# Fitting an antibody to a Suppressor of fused-like domain

How does an antibody grip a surface where oily side chains lie among acidic ones? Covering the hydrophobic groups is favorable, but a carboxylate that loses its water needs a polar partner in return. That is the problem posed by this site on a bacterial Suppressor of fused-like domain-containing protein.

Target sequence: MTTFCTIGMSEKPMSGVDHRVELHLSIAEKLSDELVGKLTVFLANLSLYPFMNSTYFDWWHTLPNVGKIPGYASTSSLFMHPAFVENGWDVICAEEAHVKILNVVPITKDEQLISKEKGVNALLDYLSDNEISFFERR

Starting antibody Fv: VH: QVQLQQWGAGLLKPSETLSLTCAVYGGSFNKHLWSWIRQPPGKGLEWIGEISHSGSTNYNPSLKSRVTMSVDTSKNQFSLKVSSVTAADTAVYFCARISIWRGMITVWGKGTTVTVSS VL: QSVLTQPPSASGTPGQRVSISCSGSSSNIRFNPVWWYQQLPGTAPKLLIFINDRRPSGVPDRFSGSKSGTSASLAISGLRSEDEADYYCAAWDSSLRVIVFGTGTKVTVL

Co-folded model of the target and the binder:
């Protein structure tokens, strides 16, 4: 399991909400140093988005069309999930009462559209019923 | 839809080994965690543990010394053994699926009543 | 000693609102999501609320969940006779590294 984490994103308030966040991205494989570097930059850039755009991230949010995600072939949108690791329960860690851990999950355009058109519960049903892997690159 | 069917011996004597099996239908065995929960008569739910398709386990510390879980991926089955049973192990035993997308236990088996006689 | 504490019973008449509390700690409810299960008499539990306040498909919107600090609450509005059941909260406990269930609440419809 390779997990990428932001550090310090939770120290800055996001526009319109009281909660703070840190981003995690996890992949169930050992990655090359080159891919680790690219994903580290990707996650760091993603962490700036709510501050640059005067908005916020929260669980269950989707981000459409974030471009090519390093090491992923068919997924170009994101889903923010309070997630658990495949081989055990992952703990949602918070430094303060208002900090949420957002697990960044690459999803397809069609999967993102399910959430937009039918709501997040429909996306969760789809991902669960089709047994989409949480930590495998697609 | 995922369905769970469970079976095993329902009447045991003290010191025997409880053995239950759960079969998984209509879903991927390799994409979820599998769990056993028990409920003594008139009492609440107690989580026994969980197992992955690869055989990795996490047991409730209060039961860990007596509990063994196993998987048979060729049959999409997982099993529970509880050694050295006593009357305190009398309960309904449920198998269950743990979903990463929805979190915790999302599908429950119908339960197997296990009675440990004197 | 129970990790998640619920009142042993709650009651109401049809149409009323019933609330069930679930008291925990910093190792579970404060920082980890809460699930709720409904157990009808003689049956297996059924997922009612997941991740604090989300309803799976098929669960009526008269069931709602909330969380504040180390406590969670399940509310049943418009109480119906079919709601007579046992209700359990659940959460991951990071210190014990186990799933913990609440002590359970029997809801009676009068």
């Amino acid at each position: 399991m390779t997990t990428f984490c932001t550090i310090g994103m939770s120290e800055k308030p996001m526009s319109g909400v009281d909660h703070r966040v840190e981003l995690h991205l996890s992949i169930a494989e050992k990655l090359s140093d080159e891919l680790v570097g690219k994903l580290t930059v990707f996650l760091a850039n993603l962490s700036l988005y709510p501050f640059m755009n005067s908005t916020y991230f929260d669980w269950w949010h989707t981000l459409p069309n974030v471009g090519k995600i390093p090491g992923y072939a068919s997924t170009s949108s994101l889903f923010m999930h309070p997630a658990f690791v495949e081989n055990g329960w992952d703990v949602i860690c918070a430094e303060e009462a208002h900090v949420k851990i957002l697990n960044v999950v690459p999803i397809t355009k069609d999967e993102q559209l399910i959430s937009k058109e039918k709501g997040v519960n429909a996306l969760l049903d789809y991902l669960s019923d089709n047994e989409i892997s949480f930590f495998e690159r697609r | 839809q995922v369905q769970l069917q469970q079976w095993g011996a329902g009447l045991l004597k003290p010191s025997e080994t409880l053995s239950l099996t759960c079969a998984v239908y209509g879903g991927s065995f390799n994409k979820h965690l599998w769990s056993w929960i028990r409920q003594p008569p008139g009492k609440g739910l107690e989580w026994i543990g969980e197992i992955s398709h690869s055989g990795s386990t996490n047991y409730n510390p209060s039961l860990k010394s007596r509990v063994t879980m196993s998987v048979d991926t060729s049959k999409n089955q997982f099993s529970l053994k509880v050694s050295s049973v006593t009357a305190a192990d009398t309960a309904v035993y449920f198998c269950a699926r743990i979903s990463i997308w929805r979190g915790m236990i999302t599908v429950w088996g119908k339960g197997t009543t296990v009675t440990v006689s004197s | 000693q129970s990790v998640l504490t619920q009142p042993p019973s709650a009651s109401g008449t049809p149409g009323q609102r019933v609330s069930i509390s679930c008291s925990g700690s910093s190792s579970n409810i404060r920082f980890n999501p809460v699930w709720w299960y409904q157990q009808l008499p003689g049956t297996a539990p059924k997922l009612l609320i997941f991740i604090n306040d989300r309803r799976p498909s098929g669960v009526p919107d008269r069931f709602s969940g909330s969380k504040s600090g180390t406590s969670a609450s399940l509310a049943i509005s418009g109480l119906r006779s079919e709601d007579e059941a046992d209700y359990y909260c659940a959460a991951w406990d990071s210190s014990l590294r186990v799933i913990v269930f609440g002590t359970g609440t029997k809801v009676t419809v009068l």

All structures and outcomes here are computed predictions, with no assay behind them. Numbering is sequential along each chain. Antibody residues carry a VH or VL label, and the rest belong to the target. Each mutant is compared with the parent, the best design so far.

## 1. VH S99L, VH I100W and VL F31M

In CDR-H3, VH S99 grazes S128 and VH I100 nestles against V85, F134 and F135, while VL F31 rests on A97. With these mutations, predicted affinity falls sharply. No reliable pose emerges. Crowding in CDR-H3 is plausible, but the blame cannot be assigned.

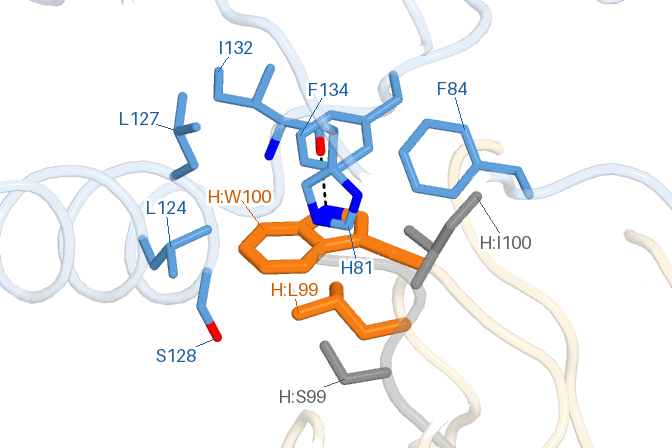
VH I100W and VH S99L near S128 and F134, with old side chains gray, new ones orange and target residues blue. These views use one predicted model apiece and draw its polar contacts as dashes; a bond that most other predictions lack is treated as absent in the text.

## 2. VH S52N, VH I100R and VL R54L

VH S52 has no lasting contact, VH I100 sits against hydrophobic residues, and VL R54 leans on W60. The mutant complex is likely far looser than the parent's. Its geometry is uncertain, though burying arginine's charge could be costly.

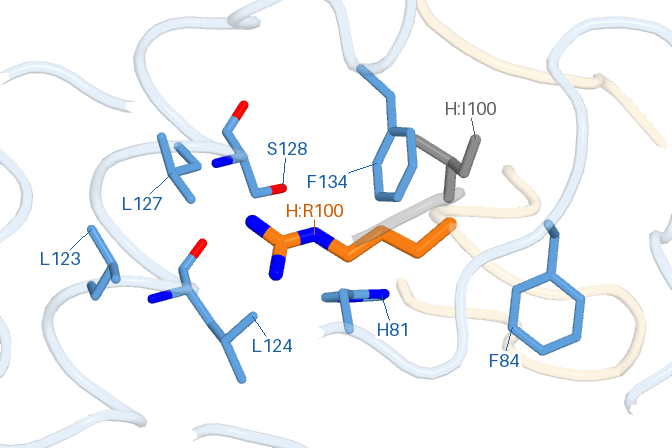
VH I100R laid onto the parent's pose, near H81, L127 and F134.

## 3. VH W101F

VH W101 lies among F79, H81, V105, L127, I132 and F134. Its backbone hydrogen-bonds to H81, and its side chain to the I132 backbone. On this prediction, phenylalanine would make binding weaker. The mutant cannot be placed confidently, but its smaller ring lacks the indole NH, suggesting that aromatic character alone is insufficient.

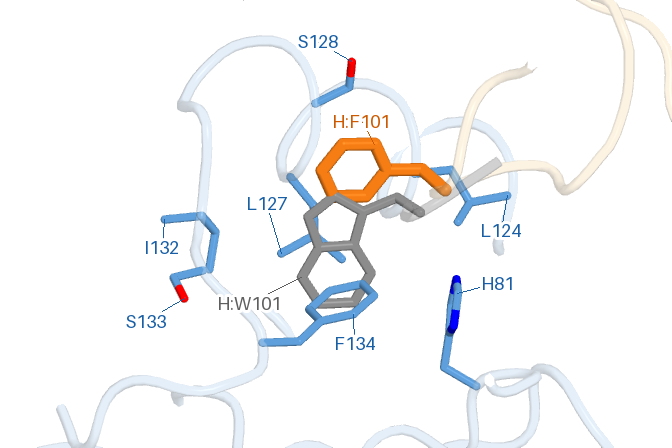
VH W101F among H81, L127, I132 and F134.

## 4. VH G103A

VH G103, in CDR-H3, makes no consistent contact. The predicted effect of alanine is improved engagement, and this mutant becomes the parent. The new residue brushes H81 and A83, and VL R54 gains contact with V120. The methyl group may fill a small gap or restrain the loop.

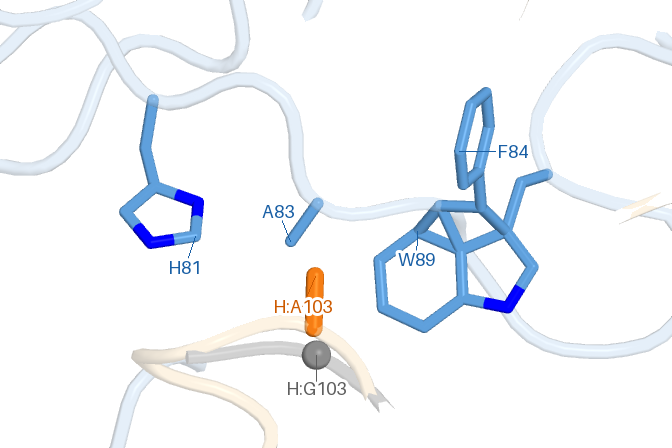
VH G103A beside H81, A83 and W89.

## 5. VL P33F

VL P33, in CDR-L1, rests against W59. With phenylalanine here, affinity will probably stay put, so the parent stands. The ring keeps W59 and also reaches P82, a reminder that extra contact need not help.

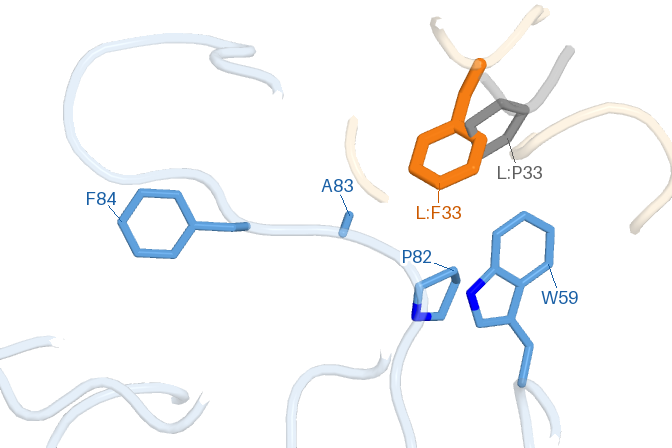
VL P33F beside W59 and P82.

## 6. VH S28T, VH R97N and VL F31S

VH S28 hydrogen-bonds through its backbone to E131, VH R97 skims S128, and VL F31 touches A97 and H98. The complex is likely about as tight as with the parent, which stays. Threonine keeps the backbone bond, and its side chain and VH H32 also bond to E131. The other mutated positions lose contact, so gains and losses may cancel.

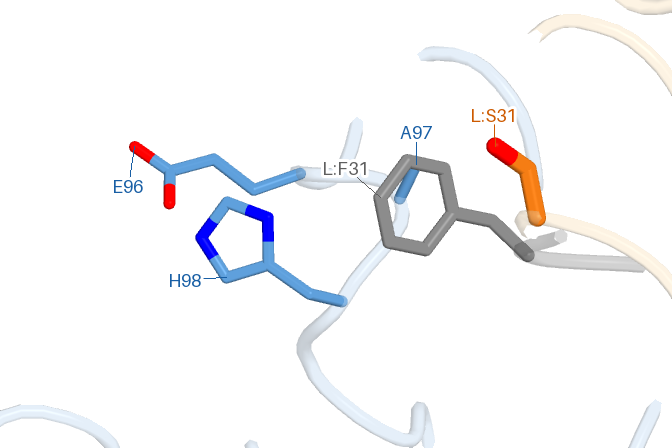
VL F31S near E96, A97 and H98.

## 7. VL R30S, VL N52I and VL R97N

VL R30 has no stable partner, VL N52 grazes W59, and VL R97 hydrogen-bonds to the N87 backbone. As modelled, these mutations would leave binding much the same, and none is kept. Serine brushes H98, isoleucine settles against W59, and the N87 bond disappears, suggesting it is dispensable.

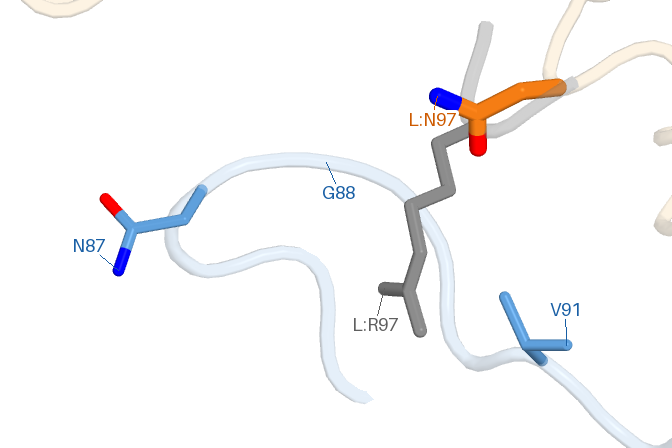
VL R97N near N87, G88 and V91.

## 8. VH S28A

VH S28, in CDR-H1, lies against E131 and bonds to it through the backbone. Predicted engagement with alanine is comparable, so the parent remains. Only a light touch on E131 survives. VL S94 gains V91, while VL F50 loses L124 and VL S57 its bond to D125. The serine hydroxyl seems unnecessary.

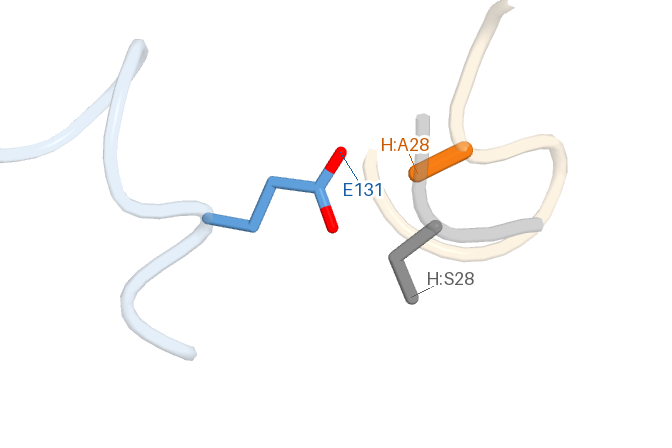
VH S28A beside E131.

## 9. VH S56H, VH W101H and VH A103Q

VH S56 skims E86, VH W101 fills its largely hydrophobic pocket, and VH A103 brushes H81 and A83. With these mutations, affinity will probably drop steeply. No dependable pose is found. Histidine may underfill the pocket, as phenylalanine might in mutant 3, and glutamine may be too large for alanine's space.

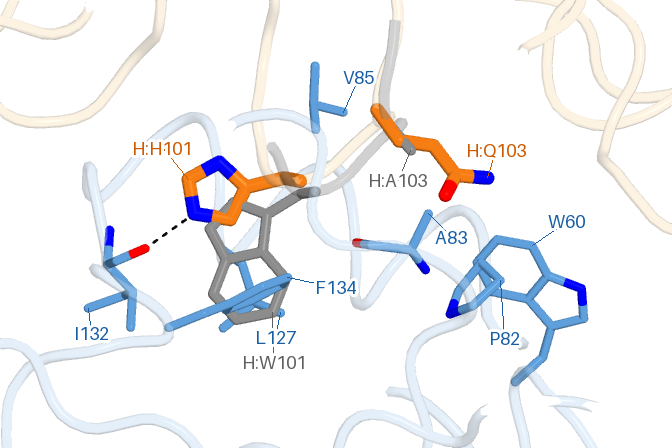
VH W101H and VH A103Q near A83, L127, I132 and F134.

## 10. VL F31V

VL F31, in CDR-L1, lies against A97 and H98. The complex bearing valine is likely no different in strength, and the parent is retained. Valine meets C93 instead, and the VH I100 backbone gains a hydrogen bond to H81. An aromatic ring appears optional here.

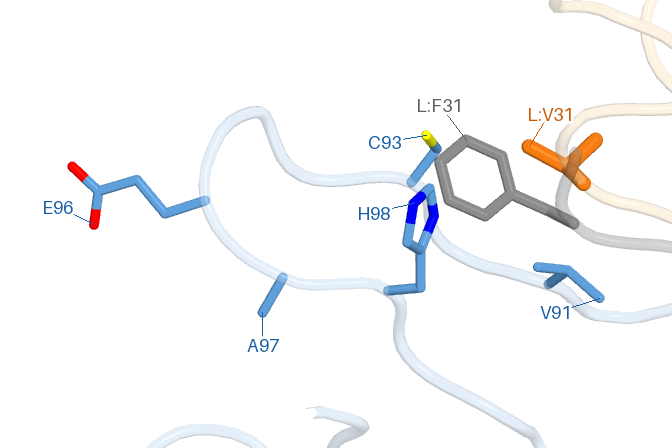
VL F31V near C93, A97 and H98.

## 11. VH R102E, VL N52H and VL R54H

VH R102 forms a salt bridge with D125, VL N52 grazes W59, and VL R54 touches W60 and V120. On this prediction, the mutations would weaken binding.

Glutamate now puts a negative charge near D125. VL H52 has no steady partner, and VL H54 meets V120 and N121. New polar contacts with E86, H81 and D18 appear elsewhere, but VH W101 loses its packing with H81 and VL S57 its bond to D125. Charge repulsion is a likely contributor, though it is not isolated.

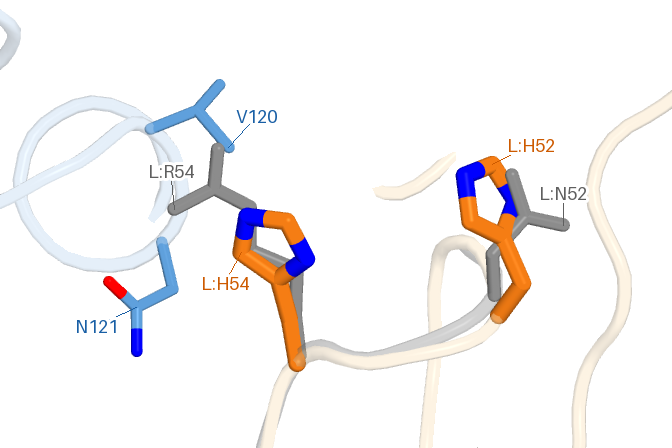
VL R54H and VL N52H with V120 and N121, the parent laid onto the mutant's pose.

## 12. VH H32Y, VH S56R and VL F31M

VH H32 lightly touches E131, VH S56 skims E86, and VL F31 contacts A97 and H98. Predicted engagement is greatly reduced, with no trustworthy pose to explain why. Since VL position 31 tolerates valine, suspicion leans toward the bulkier VH replacements.

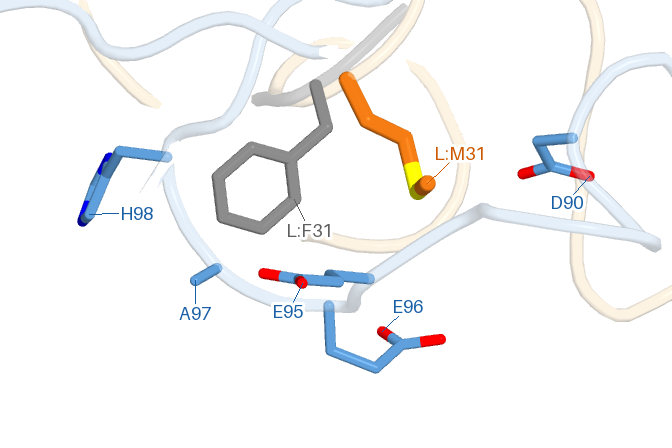
VL F31M laid onto the parent's pose, near E96, A97 and H98.

## 13. VH S28N, VH K31N and VL R97H

VH S28 bonds to E131, VH K31 touches E131 and S133 and forms a salt bridge with E136, and VL R97 bonds to the N87 backbone. With these mutations, affinity will probably increase, and all three pass into the new parent.

The pose shifts. VH N28 preserves serine's contacts, while VH N31 rests on S133 and hydrogen-bonds to both the backbone and side chain of E131. VH H32 bonds to E131 too. This network may outweigh the lost links to E136 and N87, although no single mutation can claim the credit.

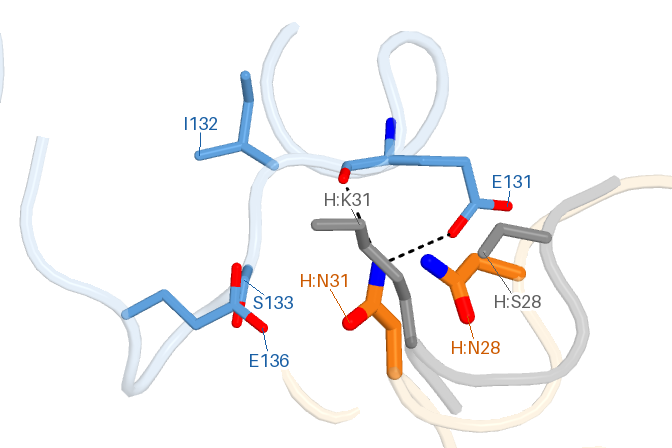
VH K31N and VH S28N beside E131, S133 and E136.

## 14. VL F31W

In the new parent, VL F31 rests on H98. The complex bearing tryptophan is likely about as tight, so phenylalanine stays. The larger ring reaches C93 as well, again suggesting a position tolerant of different sizes.

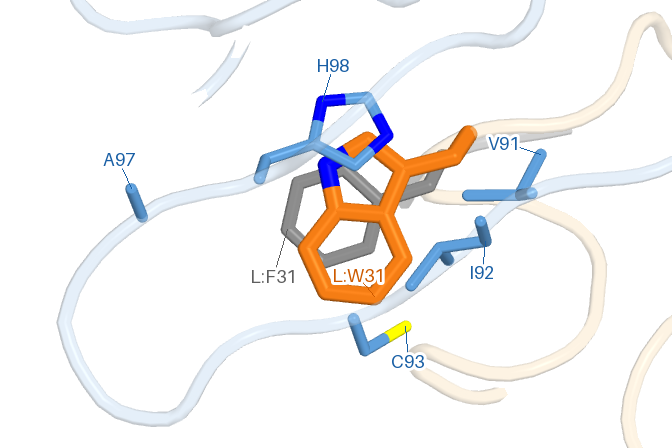
VL F31W near C93 and H98.

## 15. VH I100H, VL F31I and VL S94I

VH I100 contacts V85 and F134, VL F31 touches H98, and VL S94 hydrogen-bonds to the I92 backbone. As computed, these mutations would make binding far weaker. The pose is unresolved. A polar ring may suit the hydrophobic patch poorly, and removing the serine hydroxyl could add to the cost.

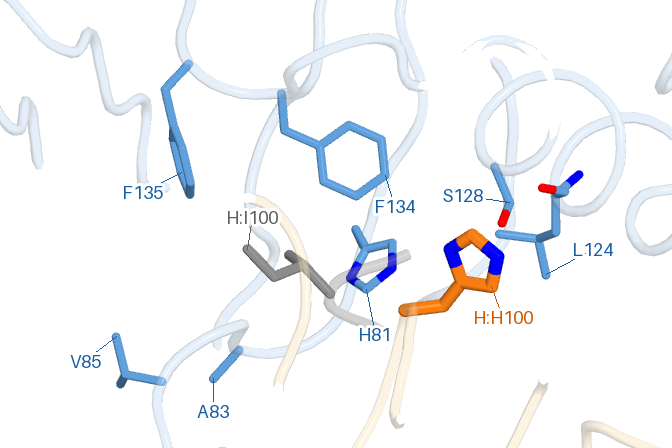
VH I100H near V85, F134 and F135.

## 16. VH I98T

VH I98, in CDR-H3, only grazes W89. With threonine, predicted engagement is greatly reduced, and no convincing pose remains. So slight a contact does not explain the loss. Perhaps isoleucine supports the loop's shape.

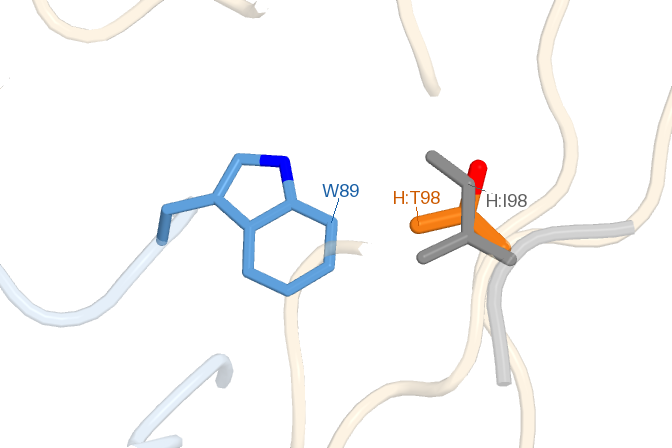
VH I98T laid onto the parent's pose, beside W89.

## The resulting design

The best design is mutant 13, carrying VH S28N, VH K31N, VH G103A and VL R97H. Its predicted binding is far better than the start's, with moderate confidence in the modelled interface.

Final sequence: VH: QVQLQQWGAGLLKPSETLSLTCAVYGGNFNNHLWSWIRQPPGKGLEWIGEISHSGSTNYNPSLKSRVTMSVDTSKNQFSLKVSSVTAADTAVYFCARISIWRAMITVWGKGTTVTVSS VL: QSVLTQPPSASGTPGQRVSISCSGSSSNIRFNPVWWYQQLPGTAPKLLIFINDRRPSGVPDRFSGSKSGTSASLAISGLRSEDEADYYCAAWDSSLHVIVFGTGTKVTVL

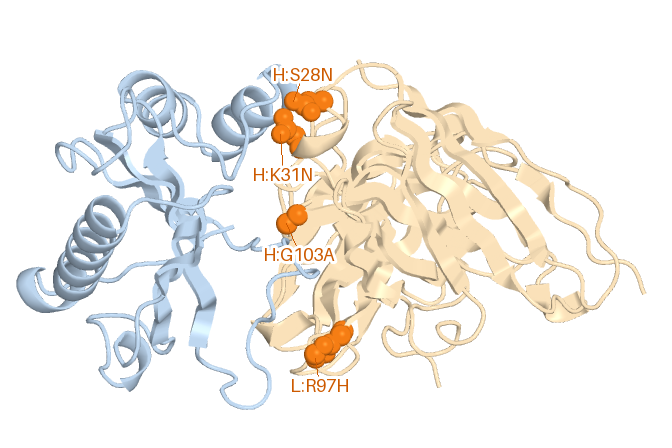
The whole final complex, with the target pale blue, the antibody pale orange and side chains that differ from the start as orange spheres.

## What this target wants

The predictions favor a hydrophobic CDR-H3 with polar partners around it. Tryptophan at VH 101 fills the pocket and bonds to the I132 backbone, isoleucine at VH 100 covers V85 and F134, and isoleucine is preferred to threonine at VH 98. Alanine beats glycine at VH 103, where it ends up against W89.

For the acidic residues, the favored design offers arginine at VH 102 to D125, and hydrogen-bonding side chains at VH 31 and VH 32 to E131. VL adds packing against W59, W60, W89 and L124, but larger rings at VL 31 or VL 33 bring no predicted gain.

The clearest things to avoid are shrinking VH W101 and making VH I98 polar. On the less direct evidence of combined mutations, the predictions also disfavor bulky or polar replacements for VH I100 and a negative charge facing D125.